# Fitting an antibody to the acidic loops of a DUF3828 protein

How do you grip a surface made mostly of loops and studded with carboxylates? On this bacterial DUF3828 domain-containing protein, aspartates, glutamate and glutamines lie beside a few exposed hydrophobic side chains. A binder must cover the greasy spots while compensating the polar groups for the water they lose.

The target sequence: MQTPESVVKDLYKHHDQDQSPFFQTRSRASVDTYFVRKLADLIWKDVVSHQDEVGAIGADPLYNAQDTDIKNRSFGKAAIQNGLATVTVSFENFGEKQKVQFLLRQEKERWKIENIKYADGSSLMGWLTAN

The starting antibody Fv: VH: EVQLVESGGGLIQPGGSLRLSCAASGLTLKNFSMHWVRQAPGKGLEWVSVLGLLGKTGYADSVKGRFTISRNNSKNTLYLQMNSLRAEDTAIYYCARTLFNAFGSWGQGTLVTVSS VL: DIQMTQSPSSVSASVGDRVTITCRASQGISTYLAWYQQKPGKAPQLLIYAASKLQSGVPPRFSGSGSGTDFTLTITSLQPEDFASYYCQQQYSKIGTTFGGGTKVEIK

Predicted structure:
């Protein structure tokens, strides 16, 4: 049985190998594996609209960065309340401590990411819905 | 020690093509968003192109469709293919790598002169 | 497309003077602003990132401040090696990142 943490861990594992949905995805199914329908629709619209060019996802969305030297990455235990799971990922990028917060909900009995929130107050949903 | 060394500049006629190279040492290019920035003689800095961490590209409107940014990871080298060159493309071309969302390292530049 | 308005375009100053350079963005860019120094015949060098953070090796007489749309670079005691051109740059846009027009700091 998958857990909210396992979804997030799996996404990072593939992402660090340049194999997450954020790298040249040609499959909507790849996006649907990790993201709830609303967020998956927005990610896919961005991909289709911009193809190989930079779109609304203009930085690495798992590290909120344009440059990476990642150390000491860890995954927090999920905090589940009212069907919403929160998983915090912590790491250092170029020696600076960073946190990224994943919000997940179940969709057809599978945990999927509803949003990714960053310490600066922005979010992946926010990037994708900005004018 | 990080070093970026541009090459491939020269004198070319309008309509011609050049390929610029930026050889990197002391860093792995694919871990950074990489940029080309140009500076016309006596003018300010103008952003030209980006190759981002997710392998996606971006271009200034003035060069879109004519210039192509790329990289060879095994050679740790960034490229700018410049086609259909115009007089207004005359500039020193710098490659730069991102550090903390700024351009933390720059090459020395390579001069491109487009004239008849 | 985010326009960066940098002022003044030039300033004449003496060694020991305080110099202030401003940069205004056409829309909010949070703290995604950098400052560069460029000496004649040389590539630009990063001075300040994230509006206020000094790059390694930059003397503490340089400081940056601001957020949103209004940003300032200050040199608190101008030295002979500080006579150069200075550029701000917004880093908010991942494509179409733009530079200010530059400020030339000249000896009086």
């Amino acid at each position: 049985m998958q857990t909210p943490e396992s979804v997030v861990k799996d996404l990072y594992k593939h992402h660090d190998q340049d194999q997450s949905p954020f790298f040249q995805t040609r499959s909507r199914a790849s996006v649907d594996t990790y993201f709830v329908r609303k967020l998956a629709d927005l990610i896919w619209k961005d991909v289709v609209s911009h193809q190989d060019e930079v779109g609304a996802i203009g930085a690495d969305p798992l590290y909120n960065a344009q440059d990476t030297d990642i150390k000491n990455r860890s995954f927090g235990k999920a905090a589940i309340q009212n069907g919403l799971a929160t998983v915090t990922v912590s790491f250092e990028n170029f020696g600076e401590k960073q946190k990224v917060q994943f919000l997940l909900r179940q969709e057809k009995e599978r945990w999927k990411i509803e949003n990714i929130k960053y310490a600066d107050g922005s979010s992946l949903m926010g990037w994708l819905t900005a004018n | 020690e990080v070093q970026l060394v541009e090459s491939g500049g020269g004198l070319i006629q309008p309509g011609g093509s050049l390929r610029l190279s930026c050889a990197a040492s002391g860093l792995t290019l694919k871990n950074f968003s990489m940029h080309w920035v140009r500076q016309a003689p006596g003018k300010g800095l103008e952003w030209v192109s980006v190759l981002g961490l997710l392998g996606k590209t971006g271009y200034a409107d003035s060069v879109k469709g004519r210039f192509t940014i790329s990289r060879n990871n095994s050679k740790n080298t960034l490229y700018l293919q410049m086609n259909s060159l115009r007089a207004e493309d005359t500039a020193i071309y710098y490659c730069a790598r991102t550090l903390f969302n700024a351009f933390g390292s720059w090459g020395q530049g390579t001069l491109v002169t487009v004239s008849s | 497309d985010i326009q960066m308005t940098q002022s003044p375009s030039s300033v004449s100053a003496s060694v020991g003077d305080r110099v202030t350079i401003t940069c205004r963005a056409s829309q909010g860019i949070s703290t995604y602003l950098a400052w560069y120094q460029q000496k004649p015949g040389k590539a630009p060098q990063l001075l300040i990132y994230a509006a206020s953070k000094l790059q390694s090796g930059v003397p503490p007489r340089f400081s940056g401040s601001g957020s949103g749309t209004d940003f300032t670079l200050t040199i608190t005691s101008l030295q002979p090696e500080d006579f150069a051109s200075y550029y701000c740059q917004q880093q908010y846009s991942k494509i179409g990142t733009t530079f200010g027009g530059g400020t030339k700091v000249e000896i009086k």

Every structure and outcome here is computed, and none has been measured. H: and L: mark the antibody's heavy and light chains, each numbered sequentially, while unprefixed residues belong to the target. Each candidate is compared with the baseline, the best design so far.

## H:S33R + H:L53T + H:G58N

What do an arginine in CDR-H1 and two polar substitutions in CDR-H2 do together?

Result: The combination is predicted to boost binding. H:S33 hydrogen-bonds with Q66, whereas H:R33 packs against it and gives D67 a salt bridge and a backbone hydrogen bond. H:T53 gives up leucine's packing on Q66 and D67, and H:N58 only grazes E53. The charge pair is a plausible contributor, but no substitution is isolated. All three enter the baseline.

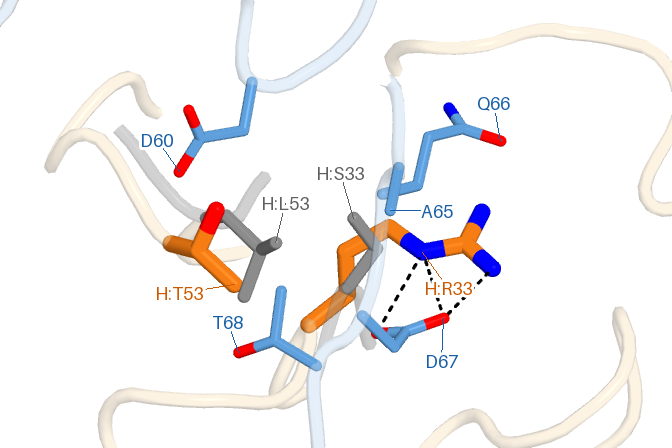
H:L53T and H:S33R near D60, Q66 and D67, with old side chains gray, new ones orange and target residues blue. In every panel, a dashed line is a polar contact in that particular model; the description keeps to bonds found in a majority of the models.

## H:L54I

Does it matter where this CDR-H2 side chain branches?

Result: The substitution is predicted to be neutral. Isoleucine keeps leucine's contacts with F23 and D60 and adds P61, so the two seem interchangeable in this setting. The baseline keeps leucine.

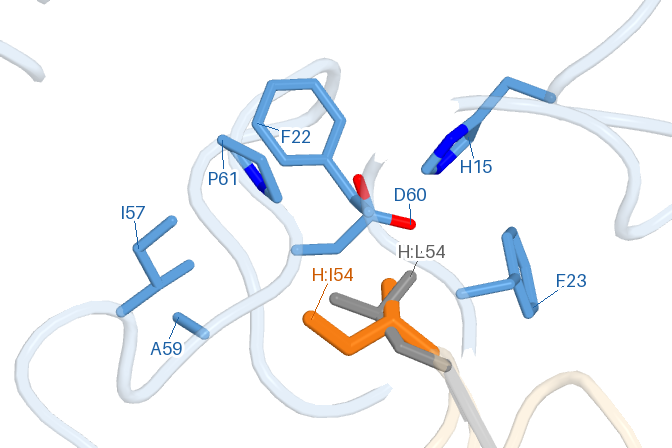
H:L54I beside F23, D60 and P61.

## H:L54H

What about an imidazole ring here?

Result: The modelled interface deteriorates sharply. Leucine rests on F23 and D60, but with histidine the antibody has no reliable placement. A flat, polar ring presumably suits this largely hydrophobic patch poorly.

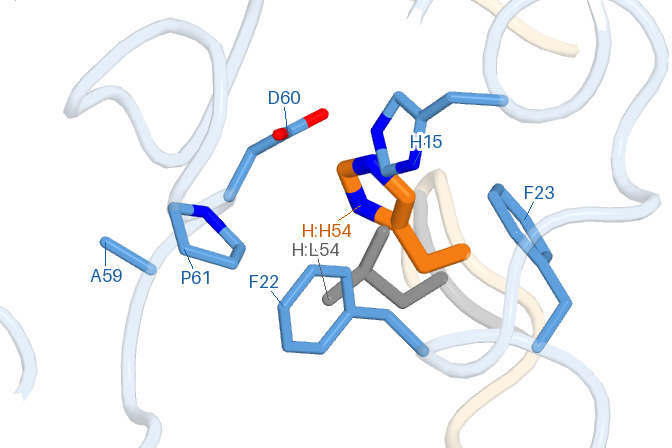
H:L54H, overlaid on the baseline pose, near F22, F23 and D60.

## H:F32R

How does a second arginine in CDR-H1 fare?

Result: This candidate is predicted to bind worse. H:F32 packs against D67 and F94. Arginine still touches F94 and hydrogen-bonds to the T68 backbone, but forms no salt bridge, and H:N73 loses its hydrogen bond to D18. An aromatic ring probably fits here better than a charged chain.

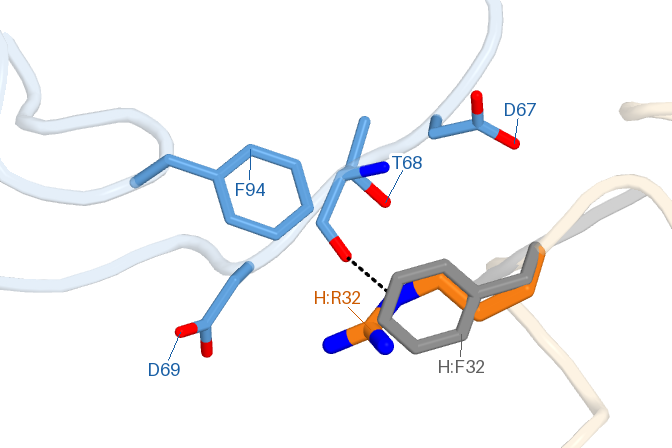
H:F32R among D67, T68 and F94.

## H:K30R

Can one cation replace another in CDR-H1?

Result: Predicted binding is essentially unchanged. H:K30 forms a salt bridge with D18 and a hydrogen bond to the D16 backbone. Arginine keeps only the bridge, suggesting that charge is the more important feature. Lysine stays.

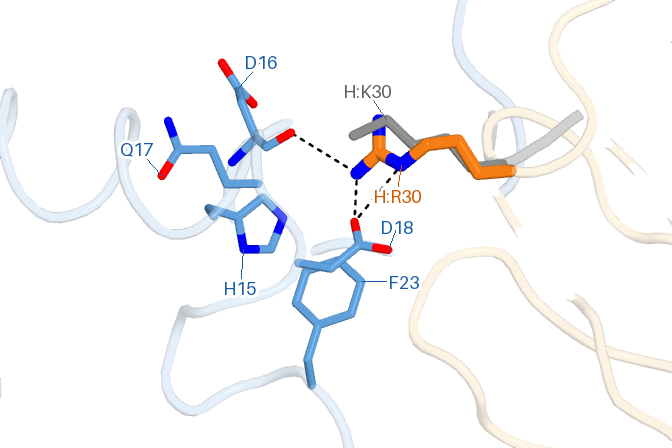
H:K30R next to D16 and D18.

## H:K30P

And proline at that position?

Result: The predicted effect is negative. Both lysine contacts disappear, and proline makes no lasting replacement. This fits a need for a cation opposite D18, though proline may also constrain the loop unfavorably.

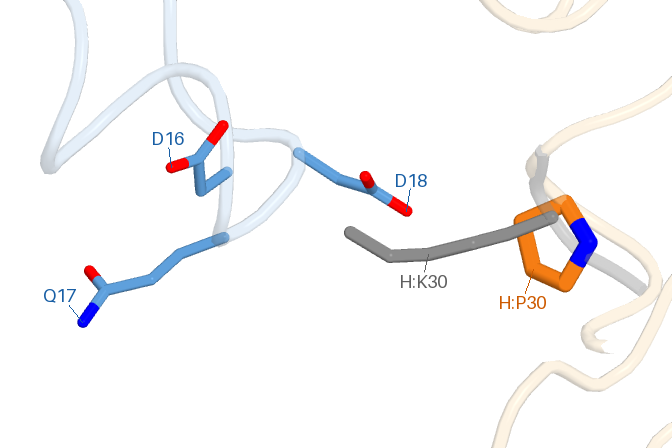
H:K30P near D16, Q17 and D18.

## H:L54M

How does a longer, flexible hydrophobe compare in CDR-H2?

Result: Methionine is predicted to diminish binding. It retains F23 and D60 and also reaches H15 and P61, so the contacts do not explain the decline. Ordering a flexible chain may cost more than the extra reach returns.

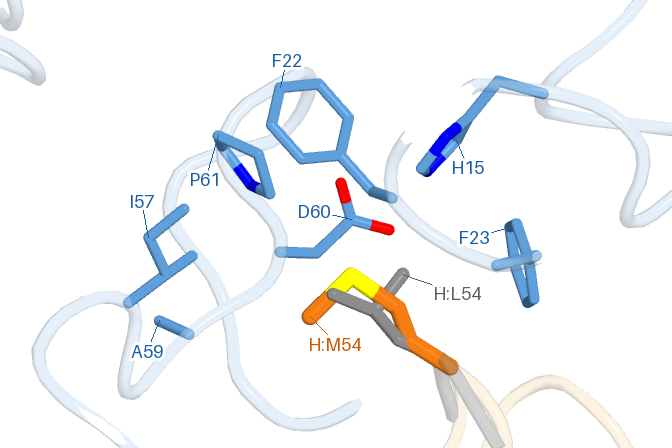
H:L54M beside H15, F23, D60 and P61.

## H:L54N + L:K94N + L:I95F

What happens when CDR-H2 and CDR-L3 change at once?

Result: The trio is predicted to be strongly deleterious. In the baseline, H:L54 touches F23 and D60, L:K94 touches G58, and L:I95 touches V54. The candidate yields no dependable complex. A polar amide near F23 is one suspect, but the lost charge or bulkier ring could also be responsible.

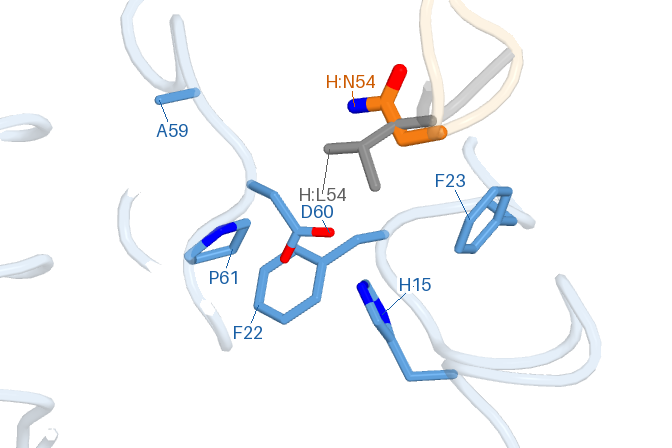
H:L54N, overlaid on the baseline pose, near F23, D60 and P61.

## H:R33N + H:L54I + H:T57S

What follows from an amide in CDR-H1 and two conservative swaps in CDR-H2?

Result: This candidate is predicted to bind far worse, and its position on the target becomes uncertain. Asparagine cannot reproduce the salt bridge from H:R33 to D67, while serine removes a methyl from H:T57, whose backbone bonds with D52. Since H:L54I alone is neutral on this baseline, suspicion falls on the other two or on the combination.

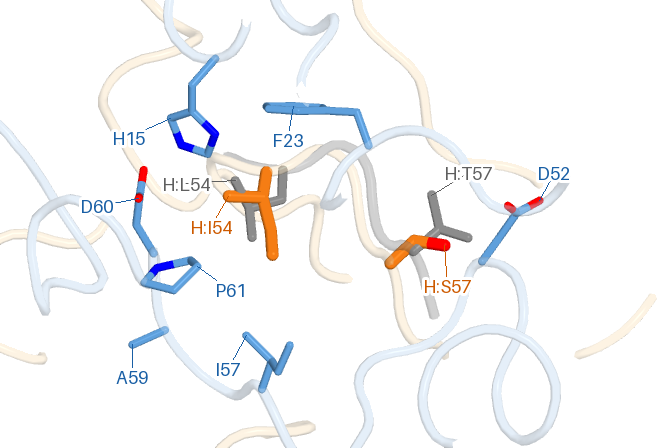
H:L54I and H:T57S near F23, D52 and D60.

## H:N58I

What does a hydrophobe do in place of this CDR-H2 amide?

Result: The modelled interface improves. Where asparagine only brushes E53, isoleucine packs against it, plausibly using the glutamate's methylene groups. Its surroundings change too: H:K56 trades packing on E53 and V54 for hydrogen bonds to the H50 and E53 backbones. L:K94 gains a backbone hydrogen bond with V54, while H:T57 loses its own with D52. H:N58I joins the baseline.

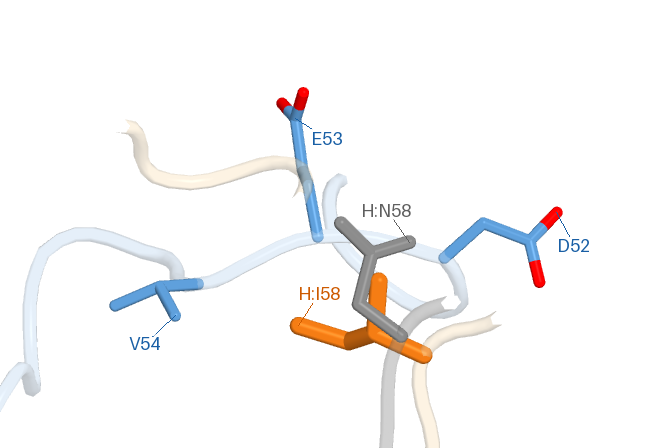
H:N58I beside D52, E53 and V54.

## H:L54A

Is a methyl group enough at this CDR-H2 position?

Result: Alanine is predicted to diminish binding severely. Leucine now contacts F22 as well as F23 and D60, and trimming it leaves no convincing bound arrangement. Being nonpolar appears insufficient without the bulk to fill the patch.

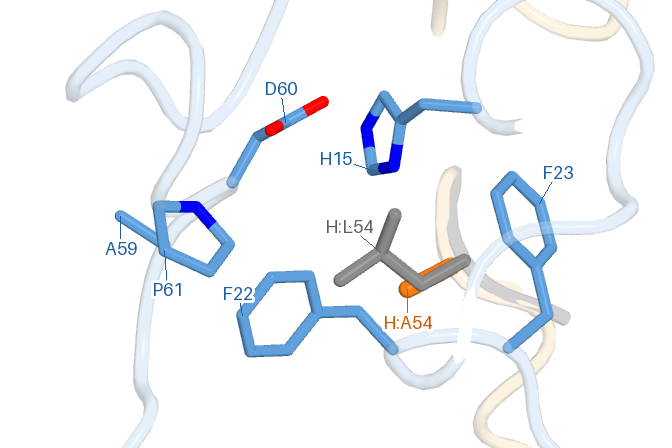
H:L54A, overlaid on the baseline pose, near F22, F23 and D60.

## H:L54I

How does isoleucine compare on the updated baseline?

Result: This time it is predicted to be deleterious. It keeps F23 and D60 but misses F22, and the antibody shifts on the target. Leucine's shape seems to matter more once F22 is within reach, so a neutral swap need not stay neutral as its neighbors change.

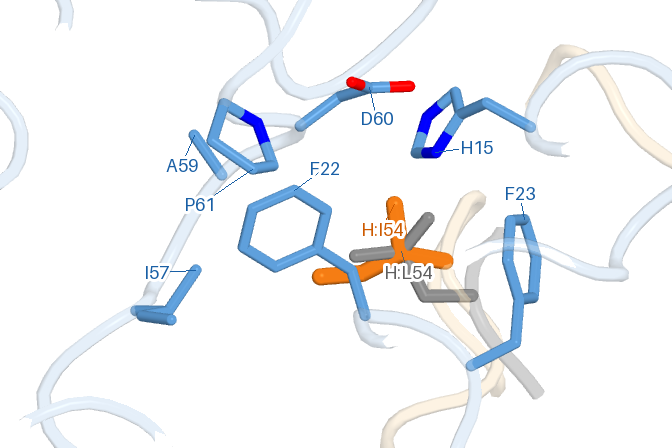
H:L54I near F22, F23 and D60.

## L:K94D

What does reversing a charge in CDR-L3 do?

Result: The predicted effect is strongly negative. Aspartate still packs on V54 but loses lysine's backbone hydrogen bond to it. Lysine has no salt bridge to lose, so the added penalty may come from bringing a carboxylate toward an already acidic surface.

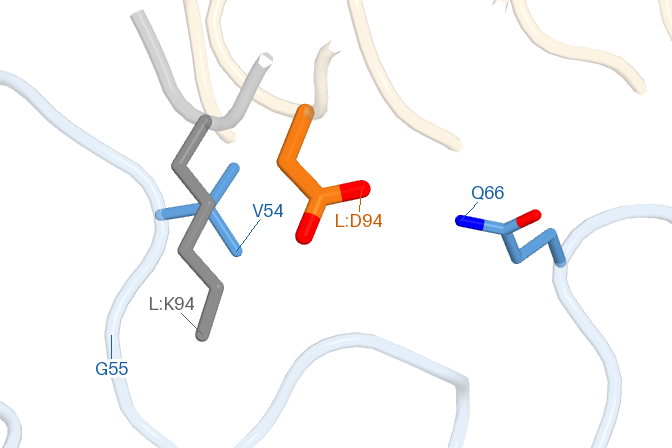
L:K94D near V54, G55 and Q66.

## H:G52L

What happens when a CDR-H2 glycine acquires a side chain?

Result: Leucine is predicted to be beneficial. Glycine makes no persistent contact and leucine only skims V54, but H:K56 now packs against Q24. The gain may be indirect, through the shape of the loop. H:G52L enters the baseline.

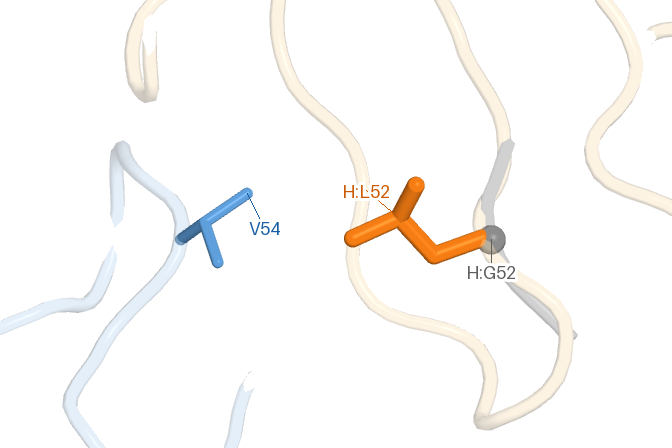
H:G52L near V54.

## H:F32E

How does an acid fare in place of the CDR-H1 phenylalanine?

Result: The modelled interface deteriorates. Glutamate loses the packing on D67 and F94, H:N31 loses its hydrogen bonds to T68, and H:R33 loses its backbone bond to D67. New contacts from H:L54, H:L99 and H:F100 apparently fail to compensate. With both charges disfavored, the ring itself looks valuable, and H:F32 stays.

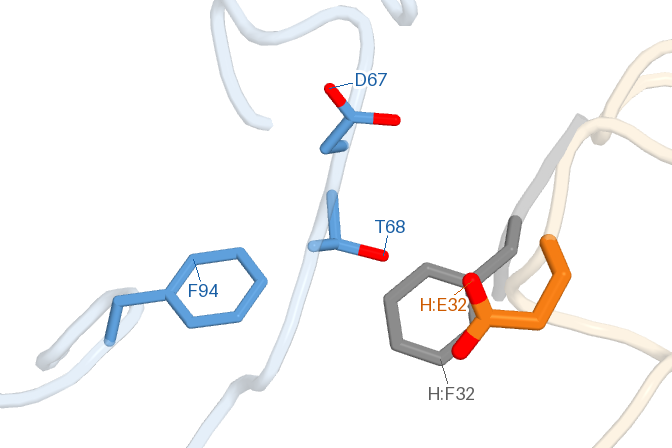
H:F32E near D67, T68 and F94.

## What this target wants

The best design carries H:S33R + H:G52L + H:L53T + H:G58I, the last reached by way of asparagine. It has a confidently modelled interface and is predicted to bind far better than the starting antibody.

Its sequence: VH: EVQLVESGGGLIQPGGSLRLSCAASGLTLKNFRMHWVRQAPGKGLEWVSVLLTLGKTIYADSVKGRFTISRNNSKNTLYLQMNSLRAEDTAIYYCARTLFNAFGSWGQGTLVTVSS VL: DIQMTQSPSSVSASVGDRVTITCRASQGISTYLAWYQQKPGKAPQLLIYAASKLQSGVPPRFSGSGSGTDFTLTITSLQPEDFASYYCQQQYSKIGTTFGGGTKVEIK

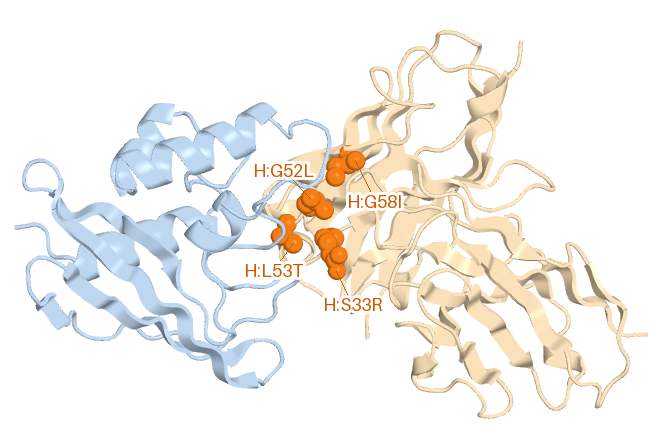
The whole final complex, with the target pale blue, the binder pale orange and side chains that differ from the start as orange spheres.

The predictions favor cations placed opposite particular aspartates. Lysine or arginine at H:30 pairs with D18, supported by framework residues H:R71 and H:N73. H:R33 pairs with D67, though it is never tested alone.

They also favor well-fitted hydrophobes: leucine at H:54 against F22 and F23, phenylalanine at H:32 beside H:L99 on F94, isoleucine at H:58 along D52 and E53, and leucine over glycine at H:52. Hydrogen bonds to the target's backbone complete the interface, linking H:N31 to T68, H:K56 to H50 and E53, and L:K94 to V54.

The models argue against either charge at H:32, proline at H:30 and aspartate at L:94. Above all, they discourage a small or polar residue at H:54, where even other large hydrophobes at best match leucine.